Engineer: A proline near the start of a helix stands out in the site on this target, a cyclase/dehydrase from Acidimicrobiales.

The target sequence: MITIERRLDVPHPPQQVWDRLADFEAISAWADNVDHSCLLHPGGEVSPVGVGATRRVQVGRRTLVERVVVWDEPQRLAYQIEGLPPVVTSLQNEWRLQSVAAGAGGAGAGGAGAHHTRVTLATTVECGPRPPQKLVARLIARRMAGDSDTMLSGLAHSMKESSHA

The starting minibinder, 84 residues long: SALDFLERLARTGSIDSPLNAALILVAFFDIGDEPLSPRLIRILKRVADVFESDEEFDSDDEEDRELMREFRRRIRRAERRARR

Computed backbone of the complex, before any changes:
Amino acid sequence: MITIERRLDVPHPPQQVWDRLADFEAISAWADNVDHSCLLHPGGEVSPVGVGATRRVQVGRRTLVERVVVWDEPQRLAYQIEGLPPVVTSLQNEWRLQSVAAGAGGAGAGGAGAHHTRVTLATTVECGPRPPQKLVARLIARRMAGDSDTMLSGLAHSMKESSHA
Amino acid sequence: SALDFLERLARTGSIDSPLNAALILVAFFDIGDEPLSPRLIRILKRVADVFESDEEFDSDDEEDRELMREFRRRIRRAERRARR
Repeated sequence: MITIERRLDVPHPPQQVWDRLADFEAISAWADNVDHSCLLHPGGEVSPVGVGATRRVQVGRRTLVERVVVWDEPQRLAYQIEGLPPVVTSLQNEWRLQSVAAGAGGAGAGGAGAHHTRVTLATTVECGPRPPQKLVARLIARRMAGDSDTMLSGLAHSMKESSHA
Repeated sequence: SALDFLERLARTGSIDSPLNAALILVAFFDIGDEPLSPRLIRILKRVADVFESDEEFDSDDEEDRELMREFRRRIRRAERRARR
């Protein structure tokens, strides 16, 4: 099992970041590596949010299905990712949102009550215990880390523009 | 069979893609004593080169070194078998 983490601080409260992530079907609107996304299953009768919510995403030539397994608003959102070759026995993304002091991110807010969020995206990959499988897991984790950087940058950019509209 | 799966991966996937190369590596470790085509042997040698030049390959890690030694050893065995 291999976990790779990427982090970015954004000058927004955790609830604002959460609301962007919680719009589960809309990831293609801000993640530049995602060509298309739509909701397959809402996870509940009334609201399309929460554990069990399932989306389809297109990343290049690969179609993925992502099912929410953790919905701890506004702190943690995790989902299992399917649609990968059988060598991948488990792939999970976990978003963690931590409120941090305004000075920590380098973007000065200038006022009391300004909030920054440290956004962490953790990707966990399992391919099996044998040495060839461990190497595959490391290679997949590195590729996913690149996608994670793209998603974090896209999230931050989209929130920056929206916050001034 | 494991060989049929390996042949399909080698024919349809790009070895310049690290994921496809990784799938070929795992499939190769699952095959038995079946003869391999010269083309497949050339592809396997390219896969070995890709992994040894990859940033995730740690030349100071004994597990990584042993994996690549075993991978190349199996390729040489398959090459000798193909010349019969």

Analyst: That is P132, on a helix mixing hydrophobic and positively charged side chains. Residues numbered 85 or higher are the target's, and the rest are the binder's unless stated. All structures and binding effects here are computed, not measured.

Engineer: Any binding penalty from L to K at position 19, F to Y at 29 and D to S at 54? The originals touch I140, P132 and R142, respectively.

Analyst: Yes, a predicted penalty, with no reliable pose. Losing a hydrophobic contact and the R142 salt bridge may contribute.

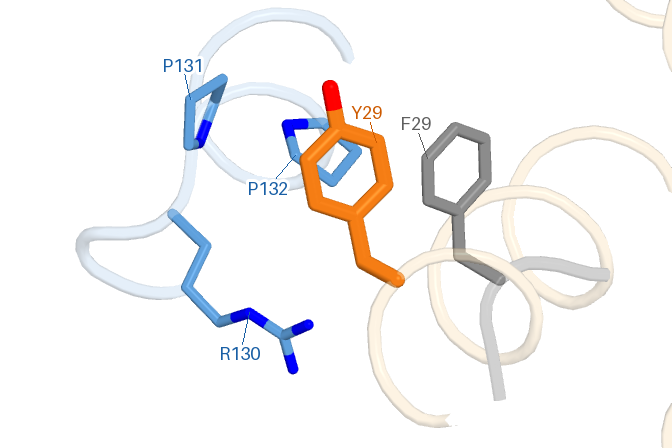
F to Y at position 29 near R130, P131 and P132, with the old side chain gray, the new orange and target residues blue. Throughout, dashed lines are the polar contacts of just the one model drawn; the text goes by what most predictions agree on, which may be fewer bonds.

Engineer: Will F to L at position 29, F to Y at 51 and D to Y at 64 strengthen binding? F29 touches P132, F51 touches L135 and L139, and D64 pairs with R138.

Analyst: No, weaker binding is predicted. Placement is uncertain, but tyrosine cannot replace D64's charge.

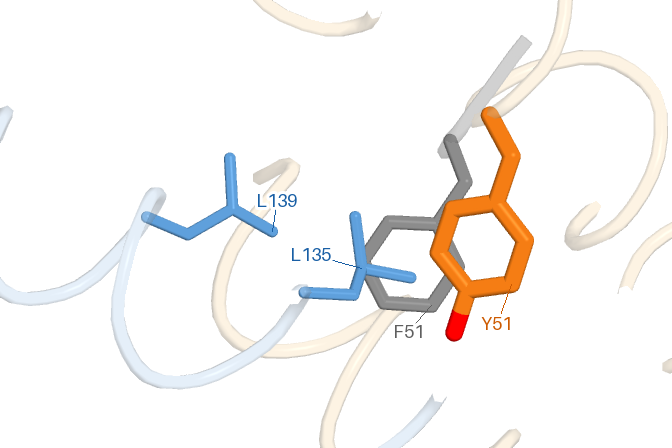
F to Y at position 51, beside L135 and L139.

Engineer: What would you expect from L to K at position 23, E to K at 56 and D to T at 64? L23 meets P85 and V87, E56 meets L139 and R142, and D64 pairs with R138.

Analyst: Probably weaker binding. No dependable pose emerges, though this positive surface may repel lysines.

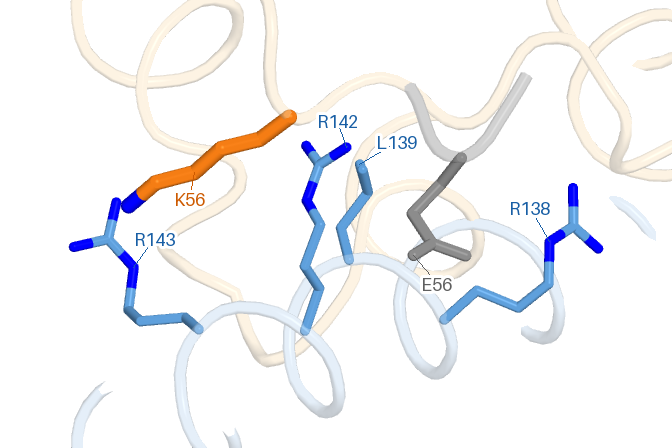
E to K at position 56, overlaid on the earlier pose near L139 and R142.

Engineer: How would you describe the impact of E to I at position 56 alone, in the loop against L139 and R142?

Analyst: Strongly positive, most likely, making this the running best. I56 contacts L135, R138 and L139, with a backbone hydrogen bond to R138, while L23 trades V87 for V136. A branched hydrocarbon plausibly suits those target leucines.

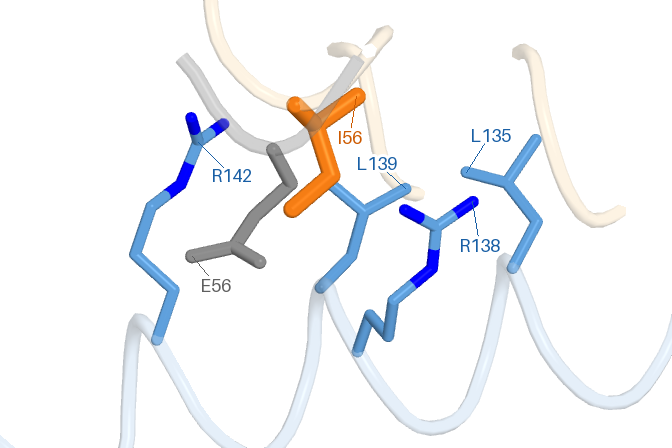
E to I at position 56, among L135, R138, L139 and R142.

Engineer: Any penalty from L to R at position 19, L to I at 23 and F to E at 51? L19 touches I140, L23 touches P85 and V136, and F51 touches L135.

Analyst: Yes, a large predicted one. The pose is unresolved, but charges probably suit these hydrophobic partners poorly.

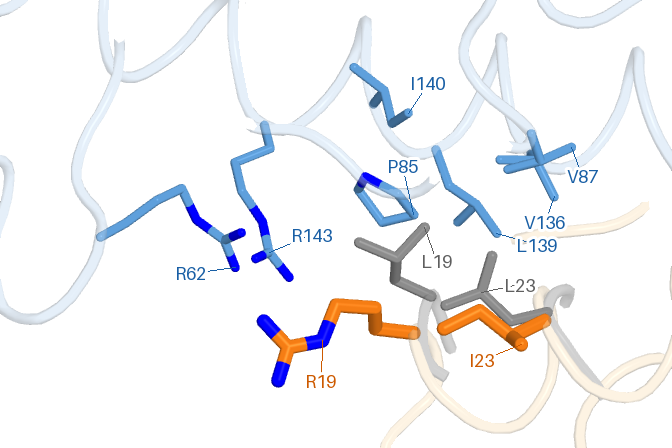
L to R at position 19 and L to I at 23, overlaid on the earlier pose near P85, V136 and I140.

Engineer: Will F to Y at position 5, L to Y at 19 and F to L at 51 tighten binding? F5 has no steady contact, L19 meets I140, and F51 meets L135.

Analyst: Yes, tighter binding is predicted, and all three join the running best. Y5 reaches P86, Y19 spans P85 and I140, and L51 keeps L135. Aromatic rings against prolines may help.

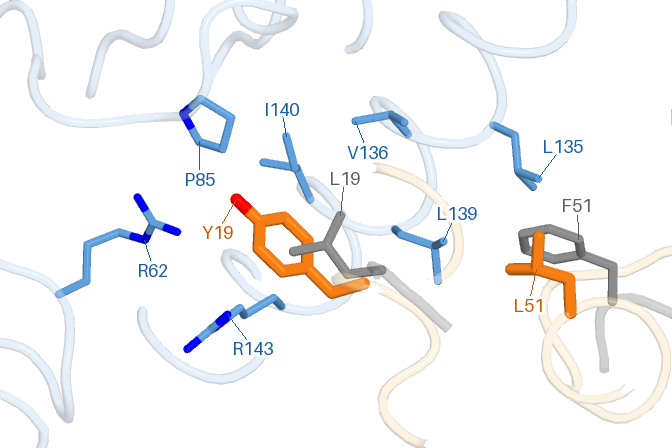
L to Y at position 19 and F to L at 51, near P85, L135 and I140.

Engineer: What should E to Q at position 63 and D to W at 64 do? E63 touches P131 and pairs with K134, and D64 pairs with R138.

Analyst: Probably little to binding, so neither is kept. In a shifted pose, Q63 touches L135 and hydrogen-bonds to R138, while W64 covers L135, V136 and L139. New packing may offset the lost salt bridges.

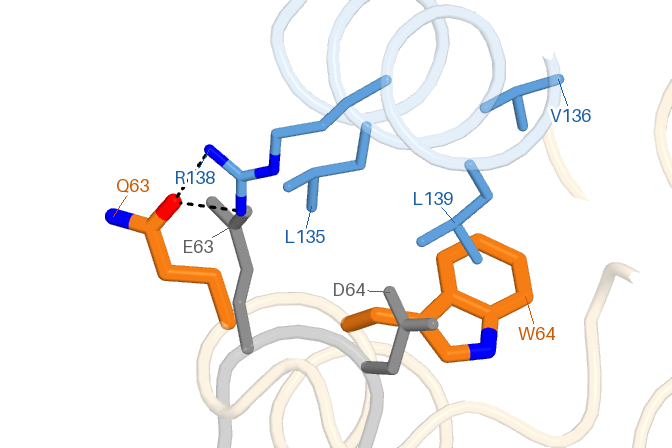
E to Q at position 63 and D to W at 64 near L135 and R138, with the old binder overlaid on the new pose.

Engineer: What is the impact of Y to E at position 19, V to A at 26 and F to S at 29? Y19 touches P85 and I140, V26 touches V87 and P132, and F29 touches P132.

Analyst: Strongly negative, most likely. The binder shifts, with E19 pairing with the target's R62, A26 meeting V87 and V136, and S29 meeting R130, P132 and Q133. Contacts lost at A22, L51 and D54 may outweigh these.

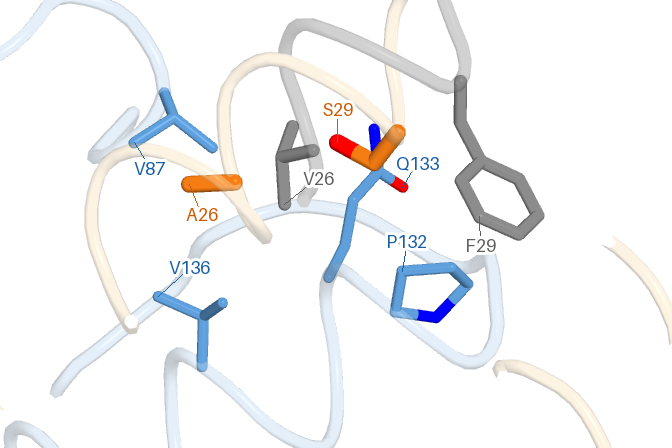
V to A at position 26 and F to S at 29, near V87, P132 and V136.

Engineer: Any penalty from Y to H at position 19, V to I at 26 and E to N at 55? Y19 meets P85 and I140, V26 meets V87 and P132, and E55 grazes R142.

Analyst: Yes, a large one is predicted. H19 only brushes L139 and I140, I26 contacts P132, Q133 and V136, and N55 still grazes R142. Thinner packing at 19 or added bulk at 26 could be responsible.

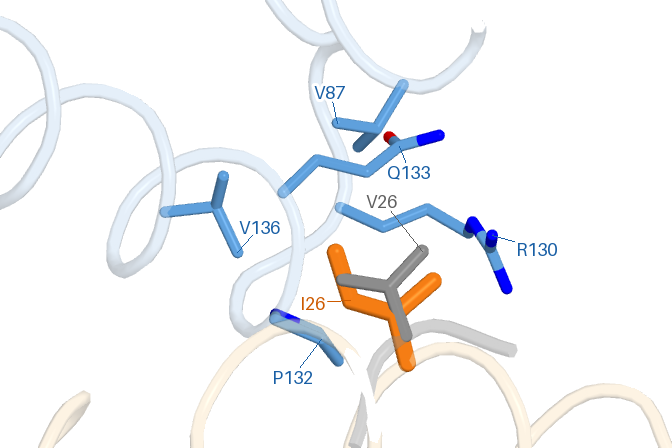
V to I at position 26, near V87, P132, Q133 and V136.

Engineer: Will V to F at position 26 alone, against V87 and P132, engage the target more strongly?

Analyst: No, far less strongly, by prediction. F26 keeps both partners and adds Q133, so lost contacts don't explain it. The ring may be too bulky.

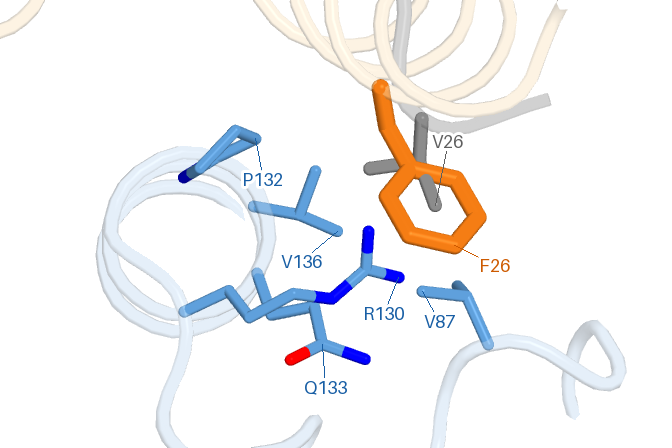
V to F at position 26, near V87, P132 and Q133.

Engineer: What would you expect from Y to P at position 5, Y to F at 19 and L to A at 67? Y5 touches P86, Y19 touches P85 and I140, and L67 touches P131, P132 and L135.

Analyst: Probably much weaker binding, with no trustworthy pose. Proline may disrupt the binder's first helix, and alanine may leave a hollow.

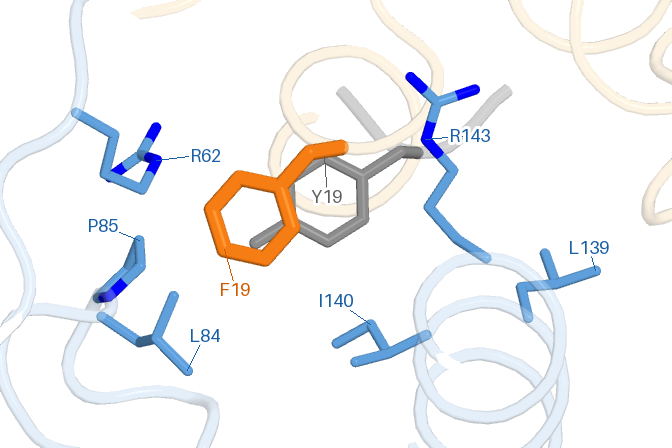
Y to F at position 19, near P85, I140 and R143.

Engineer: How would you rate L to F at position 51, restoring the ring against L135?

Analyst: Strongly negative, most likely, although F51 keeps L135 and adds L139. This isolates a preference for leucine, perhaps because it fits better than a rigid ring.

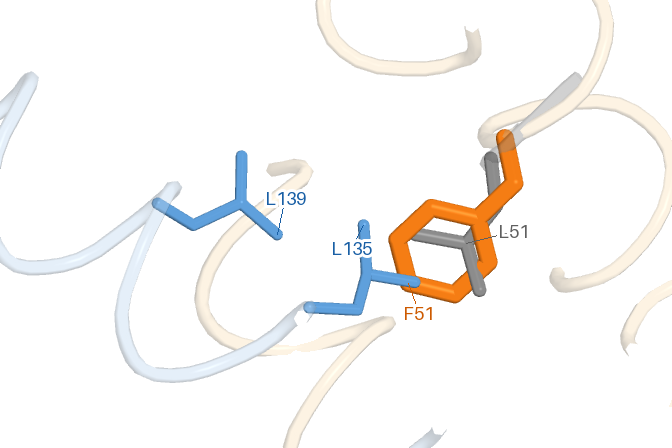
L to F at position 51, beside L135 and L139.

Engineer: Any penalty from I to Y at position 56, E to K at 63 and D to E at 64? I56 contacts L135, R138 and L139, while the acids pair with K134 and R138.

Analyst: Yes, a large predicted penalty. The pose shifts, Y56 moves to R142 and R143, K63 grazes R138, and E64 pairs with R138 and R142. Losing isoleucine's packing and the K134 pairing may matter.

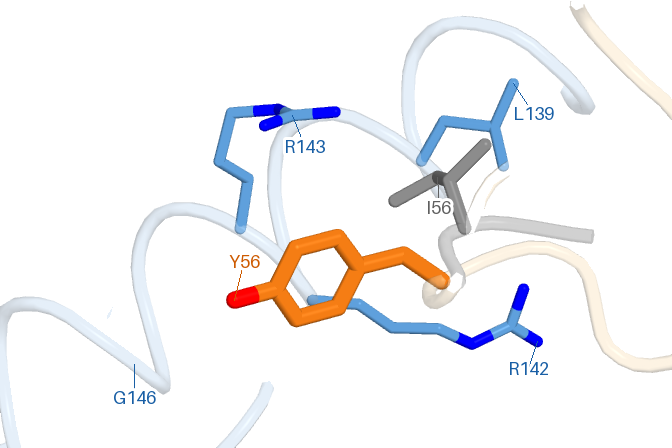
I to Y at position 56 near R142 and R143, with the old binder overlaid on the new pose.

Engineer: Will L to T at position 25, D to Y at 54 and D to L at 64 strengthen binding? L25 touches P132, and the aspartates pair with R142 and R138.

Analyst: No, much weaker binding is expected. The geometry is uncertain, but removing the acids facing those arginines is a plausible cause.

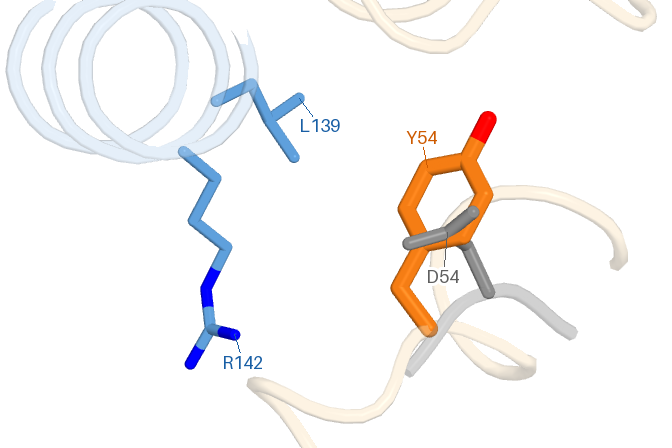
D to Y at position 54, near L139 and R142.

Engineer: What should G to R at position 13 and V to S at 26 do? G13, in a loop, has no steady contact, and V26 meets V87 and P132.

Analyst: Probably strengthen binding, so both join the running best. R13 brushes P85, S26 touches P132, and A22 gains L135. A smaller residue at 26 may let the helix settle, though neither mutation is isolated.

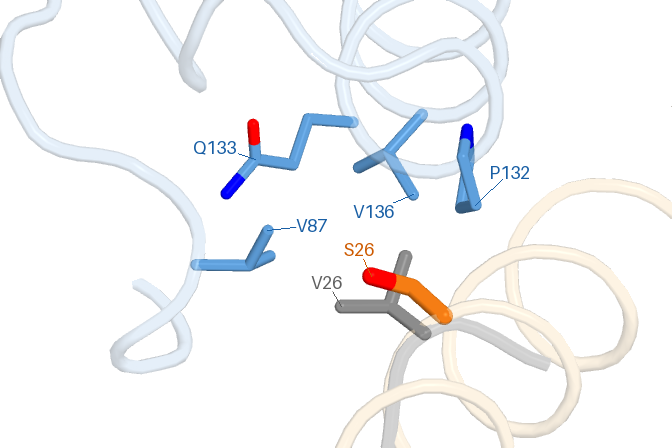
V to S at position 26, near V87, P132 and V136.

Engineer: What is the impact of L to F at position 23 and F to R at 29? L23 rests against P85 and V136, and F29 against P132.

Analyst: Strongly negative, most likely. Without a credible pose, crowding at 23 and repulsion at 29 remain guesses.

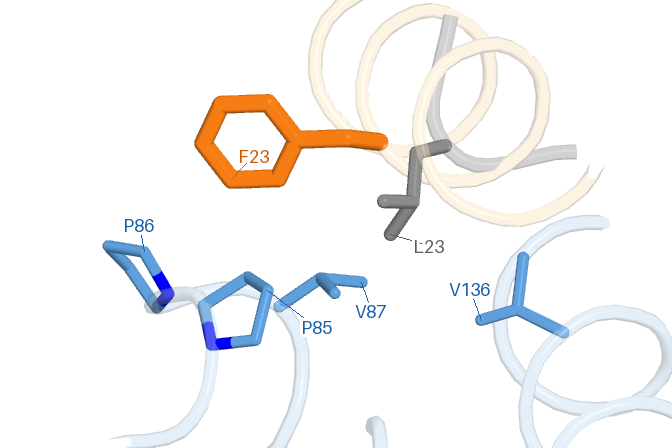
L to F at position 23, near P85, V87 and V136.

Engineer: Any penalty from R to F at position 13, Y to E at 19 and I to E at 56? R13 grazes P85, Y19 now meets I140 and R143, and I56 contacts L135, R138 and L139.

Analyst: None predicted, and no bonus either, so the running best stands. F13 rests on P85, while E19 and E56 both touch L139 and pair with R143 and R138, respectively. Those salt bridges may compensate for lost hydrophobic packing.

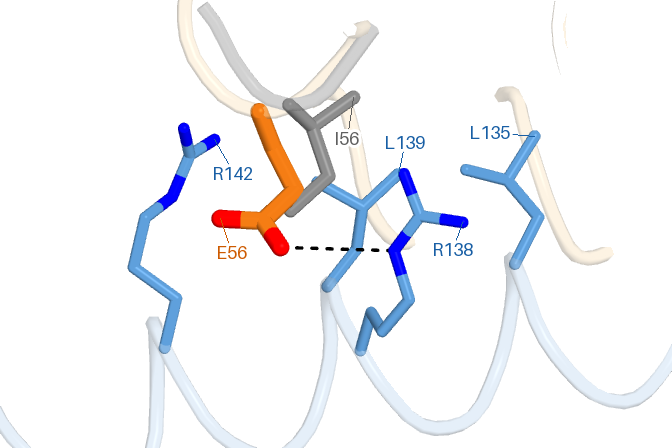
I to E at position 56, near L135, R138 and L139.

Engineer: Which variant comes out best overall?

Analyst: The one carrying Y5, R13, Y19, S26, L51 and I56, predicted to bind far better than the start: SALDYLERLARTRSIDSPYNAALILSAFFDIGDEPLSPRLIRILKRVADVLESDEIFDSDDEEDRELMREFRRRIRRAERRARR

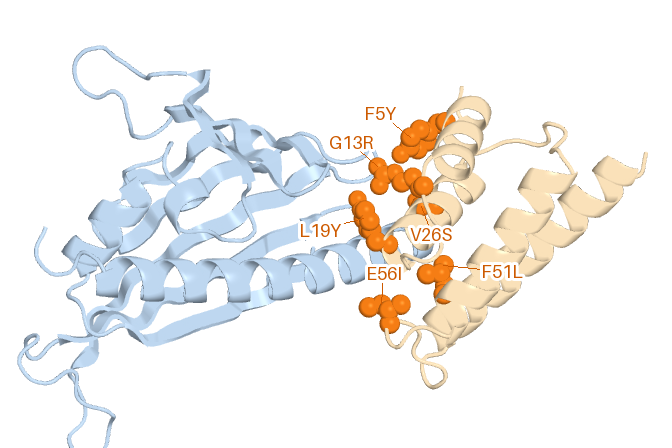
The final complex, with the target pale blue, the binder pale orange and side chains that differ from the start as orange spheres.

Engineer: What does this target want from a binder?

Analyst: The predictions favor hydrophobic packing bordered by acids. L25, F29 and L67 surround P132, A22 and L23 cover V136, and tyrosines at 5 and 19 reach P86 and I140. Around them, D30, D54, E63 and D64 pair with R130, R142, K134 and R138, respectively.

The clearest predicted preferences are leucine over phenylalanine at 51, a small side chain over phenylalanine at 26, and isoleucine at 56, although glutamate there breaks even alongside other mutations. The predictions generally disfavor positive charges at the hydrophobic contacts and removing acids without compensating packing, but those lessons rest on combined mutations and are less certain.